# Designing an antibody Fv against a DUF6968 protein

How can an antibody grip a surface where acidic and basic side chains lie close together, mixed with small nonpolar patches and glycine-containing loops? A charge that suits one neighbor may repel the next. This is the problem posed by our target, a DUF6968 domain-containing protein from Brevundimonas sp. All structures and binding outcomes here are computational estimates, and none has been measured.

Target sequence: MSELVCDREFTGEIDGVERRIVVEWMKPHRERGDWRCDWVIHGLGDDPRQGHAFGVDSAQALLLAMGAVRGVVEHEAPKIRWLSADHGLGLPAIPEQ

Starting Fv: VH: DVQLQESGPGLVKPSQSLSLTCTVTGYSLTGYYSGNWIRQFPGNKLEWMGYISSDGNTYYNPSLKSRISITRDTSKNQFFLQLNSVTTEDTATYYCAISGSSKQYWGQGTLVTVSA VL: DIVLTQSPTIMSVSPGEKVTLTCSASSSIRTVILYWYQQKPGSSPKVWIYSTDQLASGVPARFSGSGSGTSYSLTISSMEAEDAASYFCLQKGLSHRTFGGGTKLELK

Backbone model:
Amino acid sequence: MSELVCDREFTGEIDGVERRIVVEWMKPHRERGDWRCDWVIHGLGDDPRQGHAFGVDSAQALLLAMGAVRGVVEHEAPKIRWLSADHGLGLPAIPEQ
Amino acid sequence: DVQLQESGPGLVKPSQSLSLTCTVTGYSLTGYYSGNWIRQFPGNKLEWMGYISSDGNTYYNPSLKSRISITRDTSKNQFFLQLNSVTTEDTATYYCAISGSSKQYWGQGTLVTVSA
Amino acid sequence: DIVLTQSPTIMSVSPGEKVTLTCSASSSIRTVILYWYQQKPGSSPKVWIYSTDQLASGVPARFSGSGSGTSYSLTISSMEAEDAASYFCLQKGLSHRTFGGGTKLELK
């Protein structure tokens, strides 16, 4: 159904165990007049965590999907790092709504 | 302590619908989850049937998509399977499972026999 | 449709032996979506290895996973009695998931 457009690897501690987390963002596509970007997080839990974002164009859909993943990871796995402990996740912040 | 229990009729006649309920205790279906149905046939083979995500989206195995429906009632902490037009080939042990934020939890399974 | 093939259906192994279970995909899949489940008699399946090579919480270090493309493996460096179980590979796509046929691992 969806084609992978980009991914990101994070590492860090979840429940006392060092884990590798891989996020996939799928190619944005048109859905009923909007653009939809699906995303999947592997390794956050025992099963993939999945979601999506809508945007007015493909760029916004992808941007908002990246922001959604940032929110999930920060909330669910606050000790996860991209590259090193001194970096943030390297993903855009979700606008306040 | 999280527990899942499948419930429903253990015997269904061909051409009828199979309906199962998954009752979840110890984990709230008001947060993040995926509610899955999986079945295991005689001979041990597993088939993922579908899931409902916490935002209400459903995803179905294409081999079942014309016959399957997964729904939920978050106020009762339950989600449901309906499989229409069953045949004897639908005889299996049916599991419900939820994927929460960190762990996946399974019911113990319920045998459903499709027989005249 | 992706078909996952596991053979043999049953494998008998002596304590202390190295075990390699295989999973072949009908076409190439991304390594991130390939999972392994363990199932003991009378119990439901549980995640054992995620994303080809990451051990689930509580899985002993004697287990490992590897693979890419169409060929994937689960390895036990030294067989122990508690490892006797059925093992299933699973591809976890966004909208569709496919189990392999499973291999029952028995202690000789």

Numbering is sequential along each chain and follows no antibody scheme. Binder residues carry the label VH or VL. In the starting model, VH CDR3 and VL CDR3 meet the target loop around D46, D47 and P48, while VL CDR1 and CDR2 lie against the strand carrying target R19 to E24. Each mutant is built from the running best and compared with it.

1. VL Y50D is predicted to bind far worse. The tyrosine, a framework residue just before CDR2, hydrogen-bonds to target R19 and rests against G43. Aspartate might seem a natural partner for that arginine, but the mutant has no reliable docked model. Plausibly, a short, charged side chain cannot replace the ring's surface.

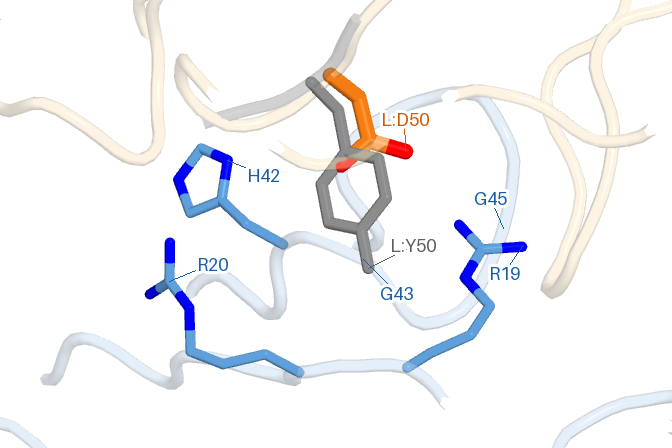
VL Y50D overlaid on the earlier pose near target R19 and G43, with the old side chain gray, the new one orange and target residues blue. These views use one predicted model apiece and draw its polar contacts as dashes; some don't hold up in repeat predictions, and the text doesn't count them.

2. VL S51R is predicted to weaken binding greatly. This CDR2 serine only grazes target R20 and H42, and with arginine the complex cannot be placed with confidence. A long cation may be crowded here, or repelled by target R19 and R20.

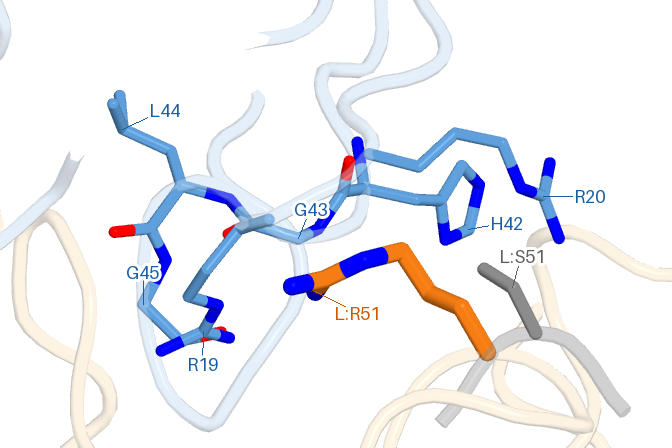
VL S51R overlaid on the earlier pose near target R19, R20 and H42.

3. VH S101N is predicted to be beneficial. In CDR3, the serine brushes target L44, R49 and E76, and the asparagine only E76. The gains lie nearby: VH S102 now leans on target L44 and forms a backbone hydrogen bond with D47, which VH Q104 also bonds to. Although VH S99 and VL Y50 lose some packing, the loop seems better seated. This mutant becomes the running best.

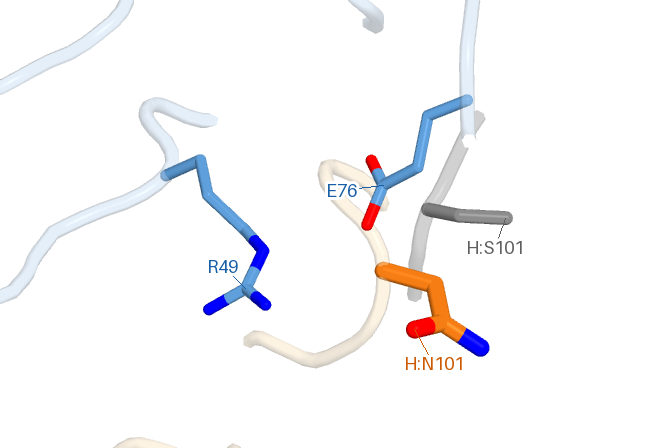
VH S101N with target R49 and E76.

4. With VL R30S and VL Y35W together, predicted affinity is much lower. Before these CDR1 changes, the arginine forms a salt bridge with target E24 and the tyrosine sits against P48. Afterward, no dependable pose emerges. Lost charge pairing or an oversized indole could be responsible, and the pair cannot tell us which.

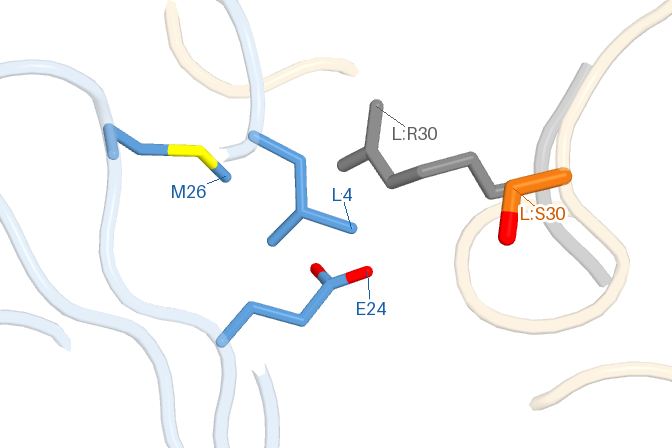
VL R30S overlaid on the earlier pose near target L4, E24 and M26.

5. VL Y50F is predicted to strengthen binding. In the running best, the tyrosine lies against target G45 and D46, whereas phenylalanine contacts R19, G43 and D46. Removing the hydroxyl probably lets the ring settle between the arginine and the loop, where glycine leaves the backbone accessible. Elsewhere, VH N101 gains a hydrogen bond to target R49, while VH D55 loses a salt bridge to R36. The change is carried forward.

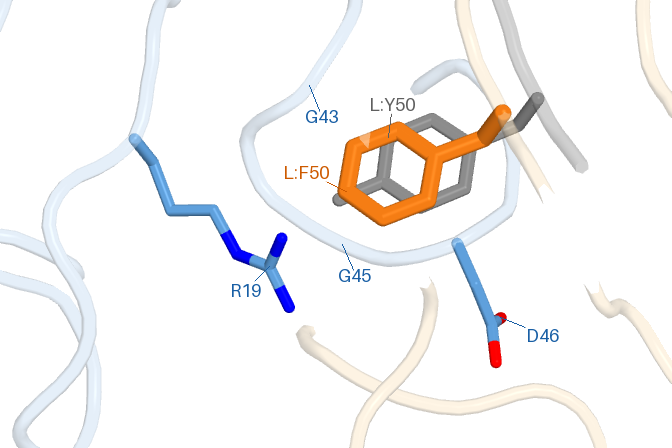
VL Y50F with target R19, G43, G45 and D46.

6. Combining VL Y35F with VL F50V is predicted to be very harmful. VL residue 35 leaves target P48 and merely skims D46. Valine hardly reaches target R19 and gives up the ring's contacts with G43 and D46, suggesting that greasiness without reach is insufficient. Either change could account for the loss.

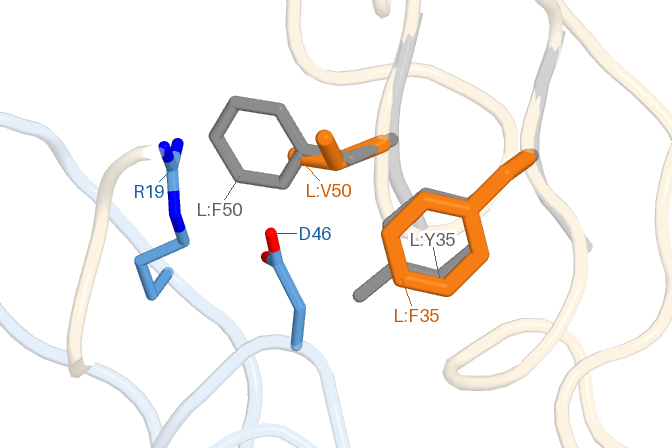
VL F50V and VL Y35F near target R19 and D46, with the old binder overlaid on the new pose.

7. The mutant carrying VH S34R and VH G100V is predicted to bind better. The CDR1 serine scarcely reaches target D47, but arginine forms a salt bridge with it, hydrogen-bonds to the P48 backbone and lies along Q50. That chemistry suits an acidic loop well. VH residue 100 has no lasting target contact before or after, yet valine might stiffen CDR3, so neither change can take sole credit. Both enter the running best.

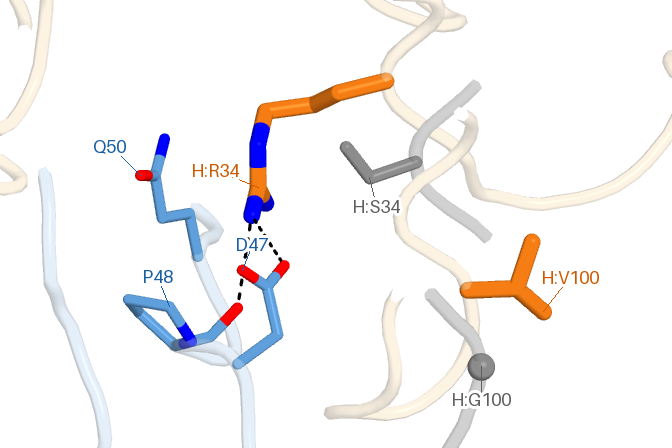
VH S34R and VH G100V with target D47, P48 and Q50.

8. VL F50R with VL R97V is predicted to be deleterious. The new arginine keeps much of the ring's packing and pairs with target D46, but brings positive charge close to R19. In CDR3, valine loses the hydrogen bond that VL R97 makes to target Q50. Repulsion, the missing bond or both may outweigh the new salt bridge.

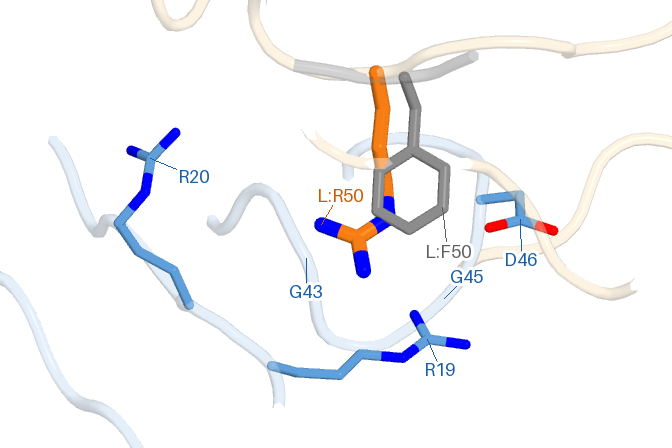
VL F50R with target R19, G43, G45 and D46.

9. For VL F50K, predicted affinity is far lower. Lysine hydrogen-bonds to the backbone of target G45, but surrenders the ring's packing across R19, G43, G45 and D46, and its charge sits near R19. This single change supports the inference that a flexible cation is a poor substitute for the ring.

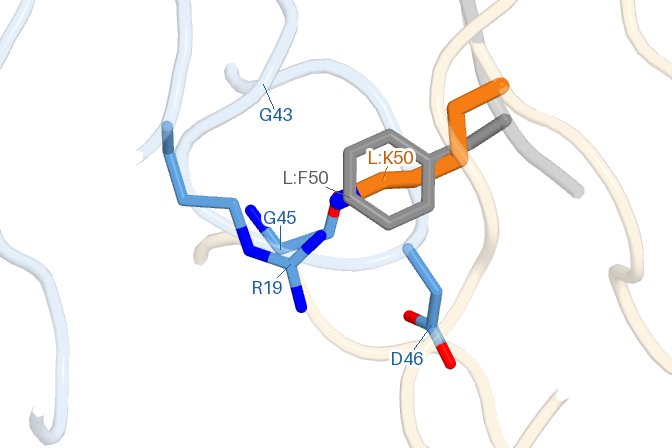
VL F50K with target R19, G43, G45 and D46.

10. VH S102T plus VH K103I is predicted to bind much worse. Threonine keeps the serine's contact with target L44 and its backbone hydrogen bond to D46, but loses the one to D47. The lysine only brushes target D46 and D47, and isoleucine only D46. Adjacent β-branched residues may distort CDR3, and removing a positive charge near the aspartates may also matter.

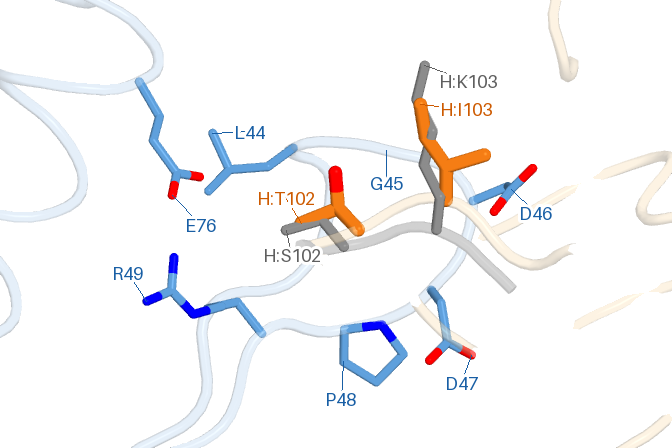
VH S102T and VH K103I with target L44, D46 and D47.

11. VL R30F is predicted to weaken binding. Phenylalanine lies against target V22 and E24, but cannot make the arginine's salt bridge to E24. The added nonpolar contact apparently fails to repay the lost charge pair.

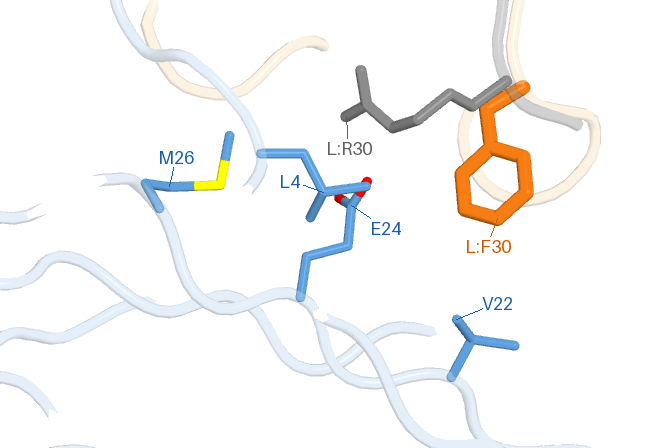
VL R30F with target V22 and E24.

12. Together, VL I33L and VL F50W are predicted to be strongly deleterious. Leucine grazes target H42 just as isoleucine does, and tryptophan meets the same target residues as phenylalanine. VL Q54 loses its hydrogen bond to the target R20 backbone, but the contacts do not explain so large a drop, and neither change is isolated.

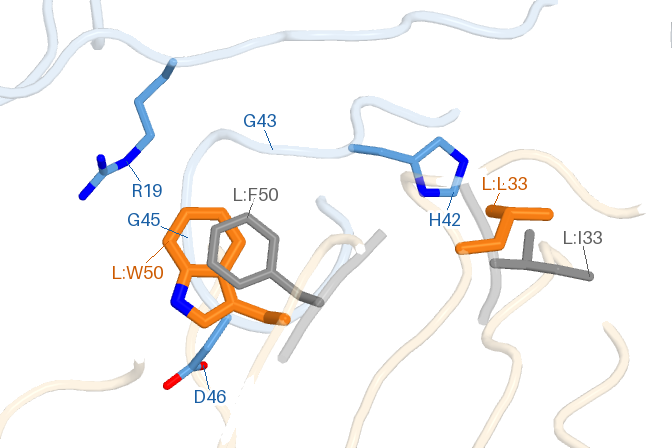
VL F50W and VL I33L with target R19, H42, G43, G45 and D46.

13. VH Y51F is predicted to be neutral. This CDR2 residue loses its hydrogen bond to target Q50, while VL L94 gains a backbone hydrogen bond to the same glutamine. The hydroxyl appears dispensable, perhaps through that compensation. The running best keeps its tyrosine.

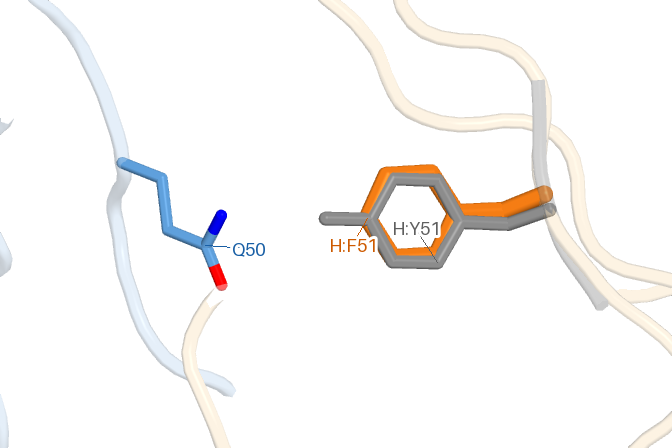
VH Y51F with target Q50.

14. The reversion VL F50Y is predicted to bind worse. The restored hydroxyl hydrogen-bonds to target R19, and the ring stays on R19 and G43 but comes off G45 and D46. In agreement with mutant 5, broad ring contact seems worth more here than the hydrogen bond.

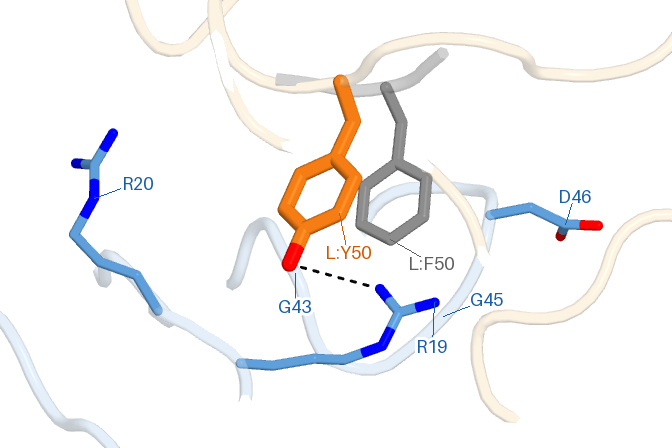
VL F50Y with target R19, G43, G45 and D46.

15. VH N57G is predicted to be harmless. The CDR2 asparagine has only glancing contact with target E31 and R36, and glycine has no persistent contact. VH D55 loses its salt bridge to target R36 while VH Y59 gains a hydrogen bond there, suggesting an adaptable edge. The change is not kept.

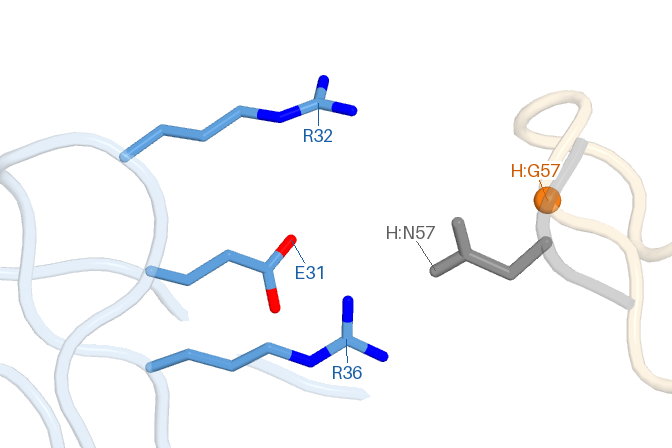
VH N57G with target E31, R32 and R36.

The best design overall is mutant 7, which carries VH S34R, G100V and S101N with VL Y50F. It is predicted to bind far better than the starting Fv, and its interface is modelled with confidence.

Final Fv: VH: DVQLQESGPGLVKPSQSLSLTCTVTGYSLTGYYRGNWIRQFPGNKLEWMGYISSDGNTYYNPSLKSRISITRDTSKNQFFLQLNSVTTEDTATYYCAISVNSKQYWGQGTLVTVSA VL: DIVLTQSPTIMSVSPGEKVTLTCSASSSIRTVILYWYQQKPGSSPKVWIFSTDQLASGVPARFSGSGSGTSYSLTISSMEAEDAASYFCLQKGLSHRTFGGGTKLELK

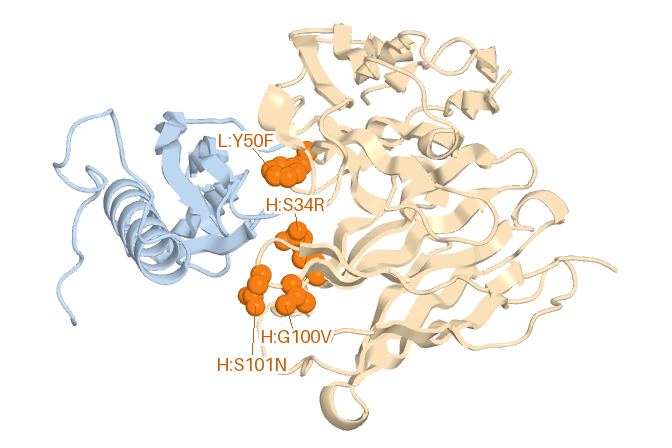
The whole final complex, with the target pale blue, the binder pale orange and side chains that differ from the start as orange spheres.

What does this target want? The predictions favor positive charge and hydrogen-bond donors around its D46–P48 loop. VH R34 and VL K92 pair with target D47, VH S99 hydrogen-bonds to it, and VL Y35 rests on P48. VH CDR3 grips the loop through its backbone, with asparagine preferred over serine at VH 101. Along the neighboring strand, the models favor complementary charges, with VL R30 facing target E24 and VL D53 facing R20.

At VL 50, phenylalanine is the best residue tried, spanning target R19 and the G43–D46 stretch. The predictions argue against aspartate, lysine or tyrosine there, and against arginine at VL 51 or phenylalanine at VL 30. Valine, arginine and tryptophan at VL 50, substitutions at VL 35, and β-branching at VH 102 and 103 also look unfavorable, though they appear only in paired changes. VH 51 and VH 57 seem to tolerate the substitutions tried.